Interviewer: The target is a bacterial EfeO-type cupredoxin-like domain-containing protein, and the binder is an antibody Fv.

Target: MLGSDGDGTGSGETVHLNIPANASDRLAKGRDVPQIPDRITGTVGDTLLIRNRDRSTQVVAGYPISPGQTLRIPLNRAGNYETTCTAHADDSIEMVISE

Starting design: VH: QVQLVQSGAEVKKPGASVKVSCKASGYTFEAYPIHWVRQAPGQGLEWIGEFFALFDAANYNEKFKSKATMTVDTSTNTAYMELSSLRSEDTAVYYCASAIYSKRAGYFYYWGQGTLVTVSS VL: DIQMTQSPSSLSASVGDRVTITCSASSSISSVYWYQQKPGKAPKLLIYDTSKLQSGVPSRFSGSGSGTDYTFTISSLQPEDIATYYCQQAFNNYWTFGQGTKVEIK

Predicted starting complex, target first:
Amino acid sequence: MLGSDGDGTGSGETVHLNIPANASDRLAKGRDVPQIPDRITGTVGDTLLIRNRDRSTQVVAGYPISPGQTLRIPLNRAGNYETTCTAHADDSIEMVISE
Amino acid sequence: QVQLVQSGAEVKKPGASVKVSCKASGYTFEAYPIHWVRQAPGQGLEWIGEFFALFDAANYNEKFKSKATMTVDTSTNTAYMELSSLRSEDTAVYYCASAIYSKRAGYFYYWGQGTLVTVSS
Amino acid sequence: DIQMTQSPSSLSASVGDRVTITCSASSSISSVYWYQQKPGKAPKLLIYDTSKLQSGVPSRFSGSGSGTDYTFTISSLQPEDIATYYCQQAFNNYWTFGQGTKVEIK
């Protein structure tokens, strides 16, 4: 499927999210990983690009992301979502995707 | 407990289409991507692609972009893969799989039991 | 496309033997997964992130490697380890599997 039918959008933005190499060390000490925000915002047609530079698998947006892996998620559906994020103490992150 | 239960075996003629289903239970279906993998008789594993219902996002192996269409029905927690223009080399067992995170166990890959699709004249 | 080449294609060993399987990537990658598949069954993940054992997997299984060269080892082969083993990479959202290594008991 190309872009979403009916939205008529052209190019979208890329939302970058980098899991730092020290993420596991910070989480083991009960600290936040500040490079991972409490909320990801975007619009339909954007791409969420996640790179994991940490030595351990981290879960972001419900996706397990291996060390060194890059994940590209097309944001094709508007809404407010709570998704899994191991970089936060409550294992969740808010995602707000507008039309 | 997490389960992925696939539809039964199919026998098709060349040129036909088939739609394989994968019904999920035991977790929040739309919050995790579903992968599809095939295995021809006596052969290795071949990744077809993944679909993430929450984002309506698909990522296909380029080899399968014109062959496979992945969809979901969140009201029944079921993933579908349709294969079009079937040829004899499409004969394979087709698997669905998902990686589910839990706080206790981390993440696990769960696999369906597989669906044999046989394409013969 | 990153190709994964396993060696050997098959092997036969005695109970208690150390078994080693290698997997080479066509270009540098950061980690591999190792799966076990028994006849008529779906694959089972044994090792993720190159060297980390999945929950419930016996410690006789191990993995190591970096760059293009990765190794999977069964330290003391058991009868229940008769299976085909696959390496897999997931770099850049694409899964690529090795062709498999069939392990049998003499």

How does it sit?

Designer: Every structure and binding verdict here comes from prediction, with nothing measured. Numbering is sequential along each chain; binder residues are marked HC (heavy) or LC (light), and the rest are the target's. In CDR-H2, HC F55 lies against A61, I73, L75 and M95, while HC E50 hydrogen-bonds to Y63. In CDR-H3, HC Y101 covers V59, T84, T86 and D91. The LC adds hydrogen bonds around T57 and S66.

Interviewer: What do LC Y33→F and LC D49→Y do?

Designer: They are predicted to impair binding severely. LC Y33 loses the hydroxyl that bonds to S66, and a bulky ring replaces LC D49, which bonds to T57. Those polar links may matter, but the mutant has no reliable placement to inspect.

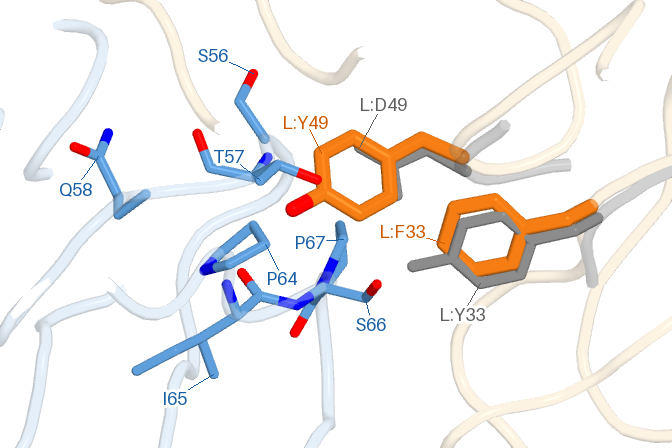
LC D49→Y and LC Y33→F overlaid on the parent pose near T57, S66 and P67, with old side chains gray, new ones orange and target residues blue. In every panel, a dashed line is a polar contact in that particular model; a bond that most other predictions lack is treated as absent in the text.

Interviewer: And HC F52→H with LC A90→Y?

Designer: This pair is predicted to improve binding, and becomes the parent sequence. HC H52 keeps a ring against Y63 and adds a hydrogen bond to the A61 backbone. In CDR-L3, LC A90 only grazes Q69, whereas tyrosine rests on P64 and Q69 and hydrogen-bonds to both. Either polar ring could be responsible.

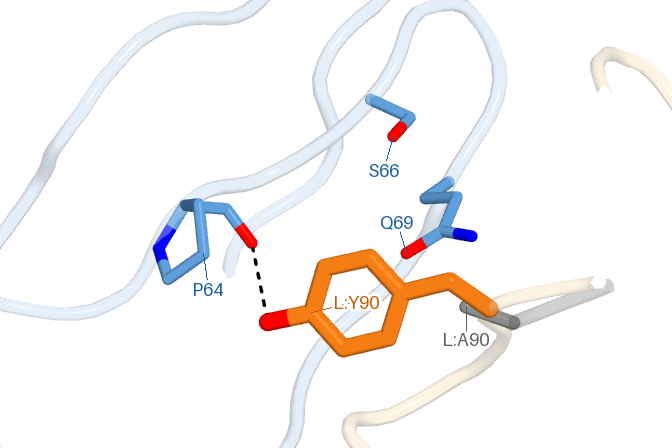
LC A90→Y beside P64, S66 and Q69.

Interviewer: What about HC F55→I and LC S30→N?

Designer: Predicted binding holds level, so the parent sequence stays. Isoleucine keeps I73 and touches Y63, but gives up A61, L75, M95 and the backbone bond with N76. LC N30 trades a bond to P67 for contact with G68. The contacts don't explain why these losses are tolerated.

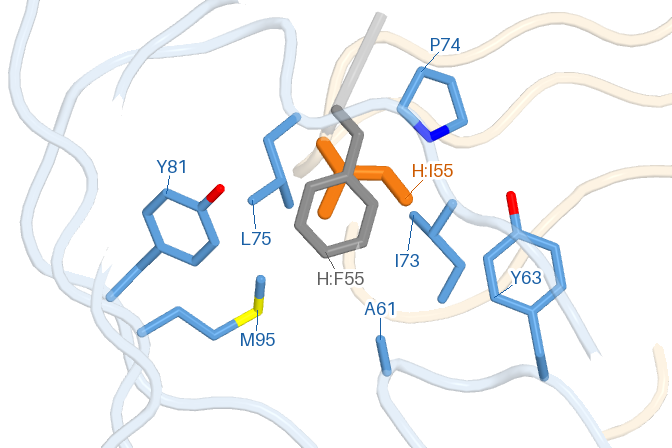
HC F55→I among A61, Y63, I73 and L75.

Interviewer: Suppose LC S30→N comes with LC N92→S?

Designer: Again, no real change is predicted. Their hydrogen bonds to the backbones of P67 and R72 give way to glancing contacts, so neither bond seems essential.

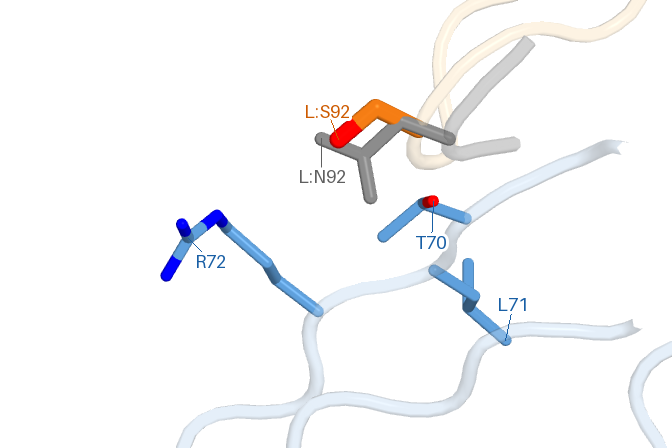
LC N92→S near T70, L71 and R72.

Interviewer: How do HC A31→T and HC Y101→R fare?

Designer: The mutant is predicted to impair binding. HC T31 skims A61 and G62, as alanine does. Arginine, however, merely brushes V59, abandoning the tyrosine's contacts with T84, T86 and D91. A flat ring probably suits that surface better than a flexible charged chain, though the edits aren't separated.

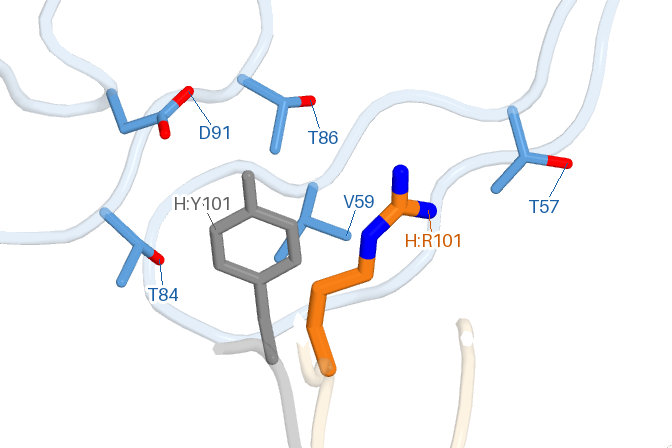
HC Y101→R with V59, T84, T86 and D91.

Interviewer: And HC Y107→L with LC N93→L?

Designer: Binding is predicted to stay about the same. HC L107 keeps P64 but loses V59, and LC L93 touches Y63 and L71 just as asparagine does.

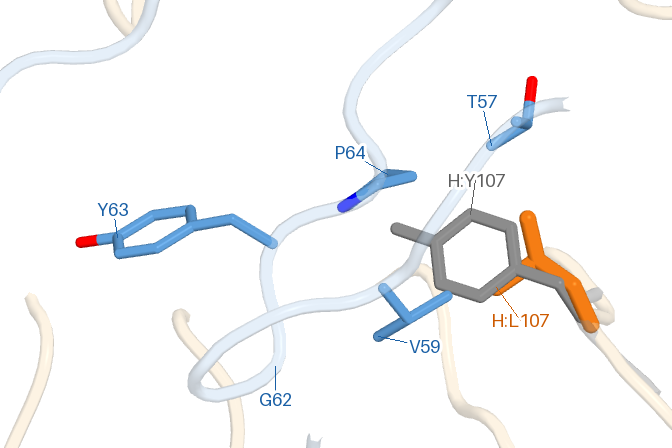
HC Y107→L near V59 and P64.

Interviewer: What happens with HC Y32→F, HC P33→I, HC D56→E and HC Y107→R?

Designer: Together they leave predicted binding essentially unchanged. HC F32 leaves G62, HC I33 keeps G62 and Y63, HC E56 reaches R77, and HC R107 retains P64 without V59. HC Y101 loses its bond to D91 while HC K103 gains contact there, so gains may offset losses.

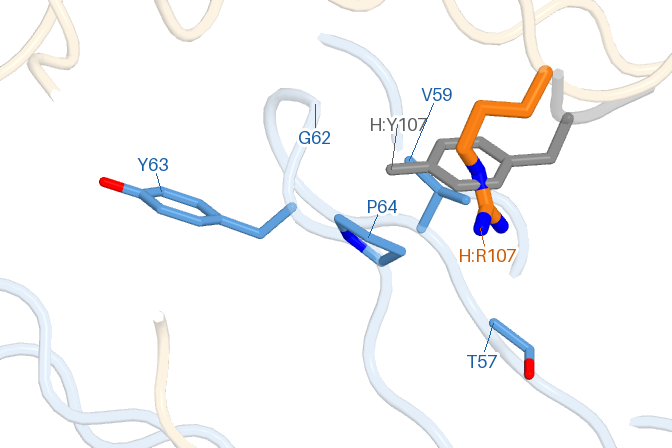
HC Y107→R near V59 and P64.

Interviewer: And HC P33→W, HC L54→F, HC F55→E and HC Y101→D?

Designer: These are predicted to impair binding drastically, and no dependable pose emerges. HC E55 would put charge against hydrophobic I73 and L75, and HC D101 would face acidic D91. The larger rings could also crowd Y63 and Y81. Any of these might contribute.

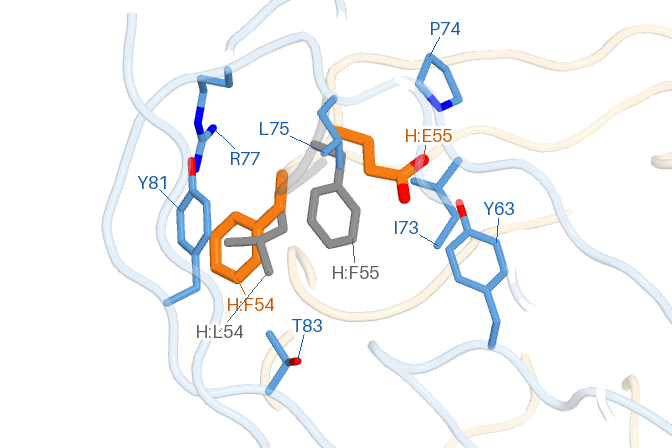
HC F55→E and HC L54→F overlaid on the parent pose near I73, L75 and Y81.

Interviewer: What about HC F55→Y with HC Y107→K?

Designer: That combination is predicted to impair binding sharply. Yet HC Y55 keeps the phenylalanine's contacts and adds a bond to the A61 backbone. HC K107 leaves V59 and P64 for T57. Burying a hydroxyl may be costly, or losing P64 may be, since leucine and arginine both keep that contact in tolerated mutants.

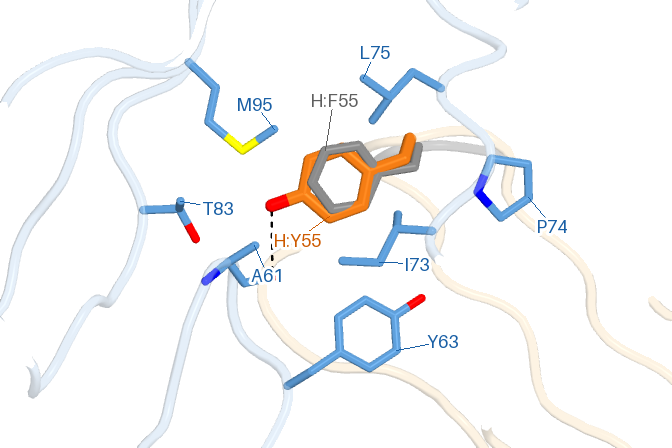
HC F55→Y among A61, I73, L75 and M95.

Interviewer: And HC P33→F with LC S30→T?

Designer: They are predicted to impair binding. HC F33 still meets G62 and Y63, and LC T30 switches its bond from P67 to S66. Elsewhere, HC Y32 leaves G62, and bonds to D91 and Q69 disappear. Perhaps the ring displaces its neighbours in a space that accepts isoleucine.

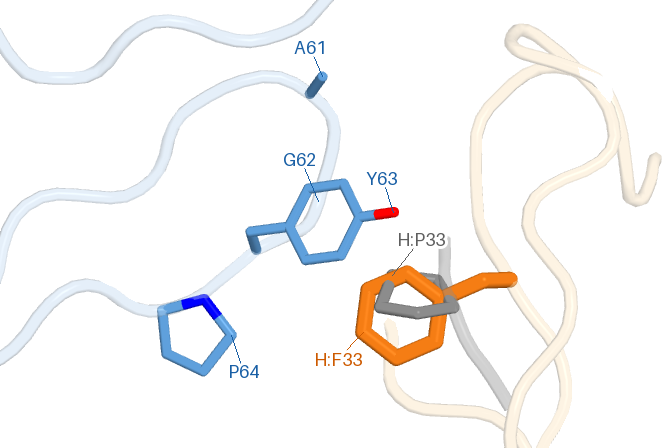
HC P33→F beside G62 and Y63.

Interviewer: What do LC S31→T and LC N93→S do?

Designer: Little changes in predicted binding. LC T31 remains at the fringe of S66, and the shorter LC S93 keeps Y63 while releasing L71.

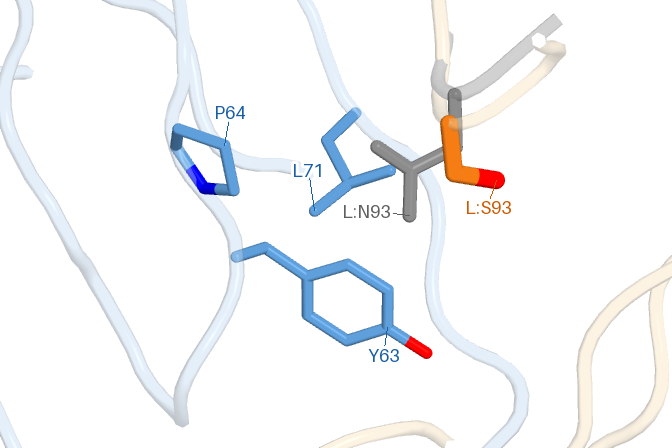
LC N93→S near Y63 and L71.

Interviewer: And LC S31→G with LC N93→E?

Designer: This mutant is also predicted to be neutral. LC G31 loses a faint touch on S66, and LC E93 keeps L71 but not Y63. Both positions appear permissive.

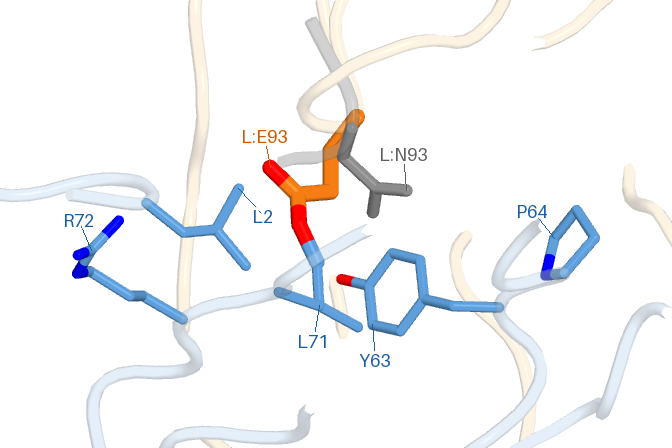
LC N93→E near Y63 and L71.

Interviewer: What about HC E30→I, HC A57→V, HC Y107→L and LC N93→T?

Designer: The set is predicted to improve binding, and is carried forward as the parent sequence. HC E30 has no lasting contact, whereas isoleucine settles against Y81, a plausible hydrophobic gain. HC V57 stays on P74, HC L107 holds V59 and P64, and LC T93 keeps Y63 but not L71. No single edit can take the credit.

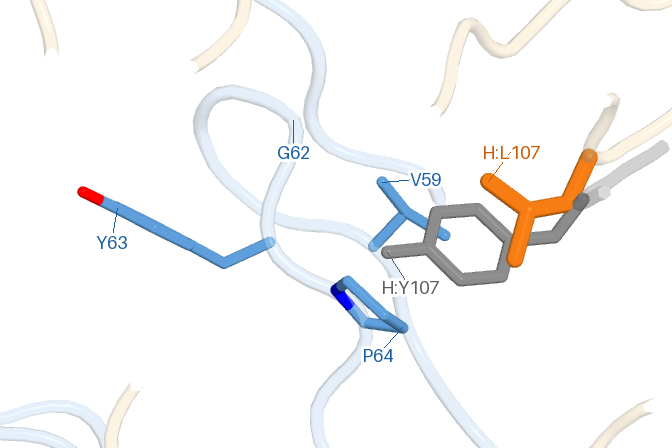
HC Y107→L with V59, G62, Y63 and P64.

Interviewer: And HC F108→S with LC N92→G?

Designer: Predicted binding hardly moves. Neither residue at HC 108 engages the target steadily, and LC 92 only skirts Q69 and L71 either way.

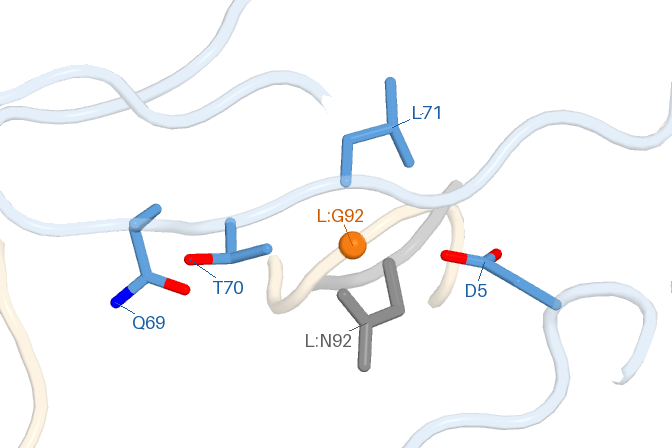
LC N92→G near Q69, T70 and L71.

Interviewer: How about HC I34→V and HC A99→G?

Designer: They are predicted to improve binding, and both join the parent sequence. HC 34 makes no steady contact, and HC 99 just grazes G62, before and after. But HC Y32 and HC Y101 gain hydrogen bonds to T84, while HC Y32 and HC P33 leave G62. The smaller residues may let the loops settle differently.

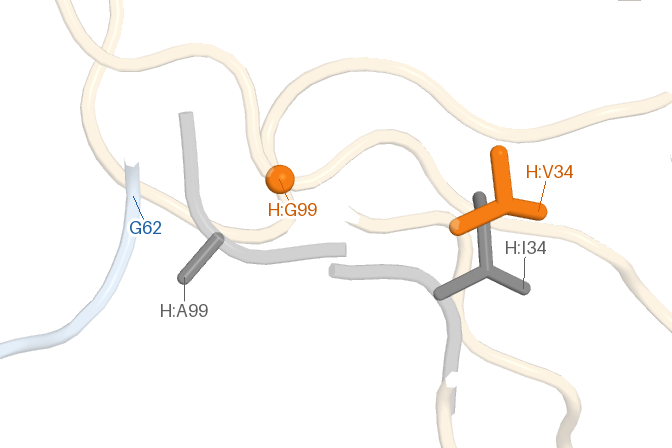
HC A99→G and HC I34→V, with G62.

Interviewer: What happens with HC H52→F and LC F91→L?

Designer: The pair is predicted to impair binding greatly. Phenylalanine touches A61, G62 and Y63 but cannot make histidine's bond to the A61 backbone, and CDR-H1 loses bonds to T83 and T84. LC L91 sits closer to Q69. This suggests the histidine matters, although the LC edit could share the blame.

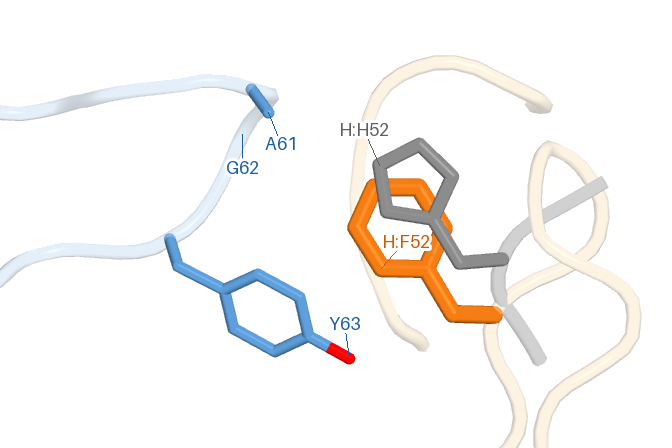
HC H52→F beside A61, G62 and Y63.

Interviewer: And HC A105→S with LC Y94→R?

Designer: No appreciable change is predicted, and the parent sequence stays. Neither position steadily touches the target. The HC Y32 and HC Y101 bonds to T84 vanish as G62 contacts return, so those bonds alone may not explain the earlier gain.

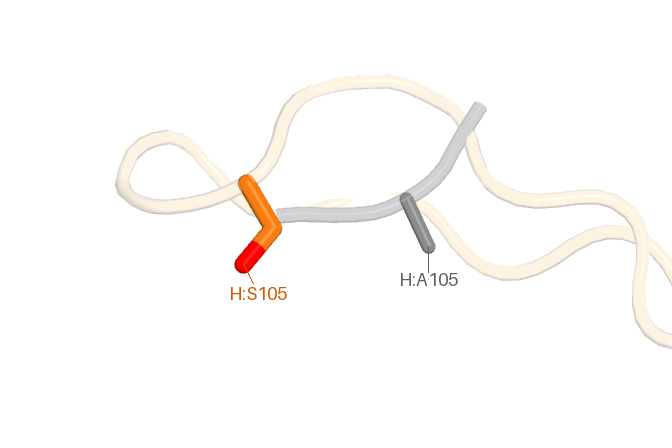
HC A105→S with the old binder overlaid on the new pose, and no target residue close enough to draw.

Interviewer: Which design comes out best?

Designer: The one carrying HC E30→I, HC I34→V, HC F52→H, HC A57→V, HC A99→G, HC Y107→L, LC A90→Y and LC N93→T. It is predicted to bind far better than the start, with a confidently modelled interface.

Final design: VH: QVQLVQSGAEVKKPGASVKVSCKASGYTFIAYPVHWVRQAPGQGLEWIGEFHALFDVANYNEKFKSKATMTVDTSTNTAYMELSSLRSEDTAVYYCASGIYSKRAGLFYYWGQGTLVTVSS VL: DIQMTQSPSSLSASVGDRVTITCSASSSISSVYWYQQKPGKAPKLLIYDTSKLQSGVPSRFSGSGSGTDYTFTISSLQPEDIATYYCQQYFNTYWTFGQGTKVEIK

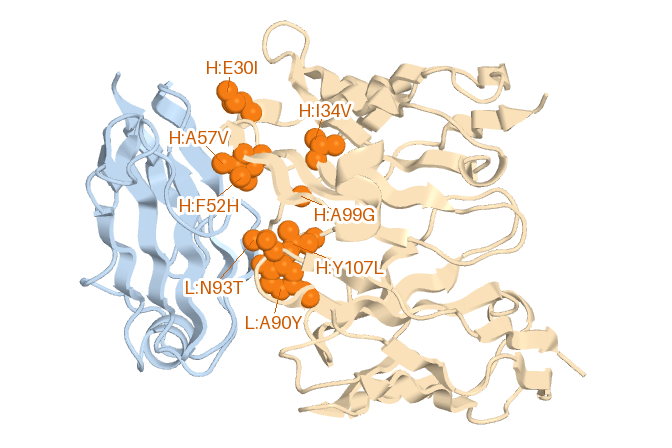
The whole final complex, with the target pale blue, the binder pale orange and side chains changed from the start as orange spheres.

Interviewer: So what does this target want from a binder?

Designer: The predictions favor hydrophobic contact combined with hydrogen bonds to exposed backbone. Around A61, Y63 and P64, that means polar rings at HC 52 and LC 90, with HC E50 bonding to Y63. They favor nonpolar residues at HC 55 against I73 and L75, HC 30 against Y81, HC 57 against P74 and HC 107 against P64. Tyrosine suits HC 101, over V59, T84 and T86, and small residues suit HC 34 and HC 99. LC 31, LC 92 and LC 93 tolerate variety.

The patterns to avoid, all inferred from combined edits, are large rings at HC 33, phenylalanine back at HC 52, tyrosine or glutamate at HC 55, charge at HC 101, lysine at HC 107, and replacing LC Y33 and LC D49 together.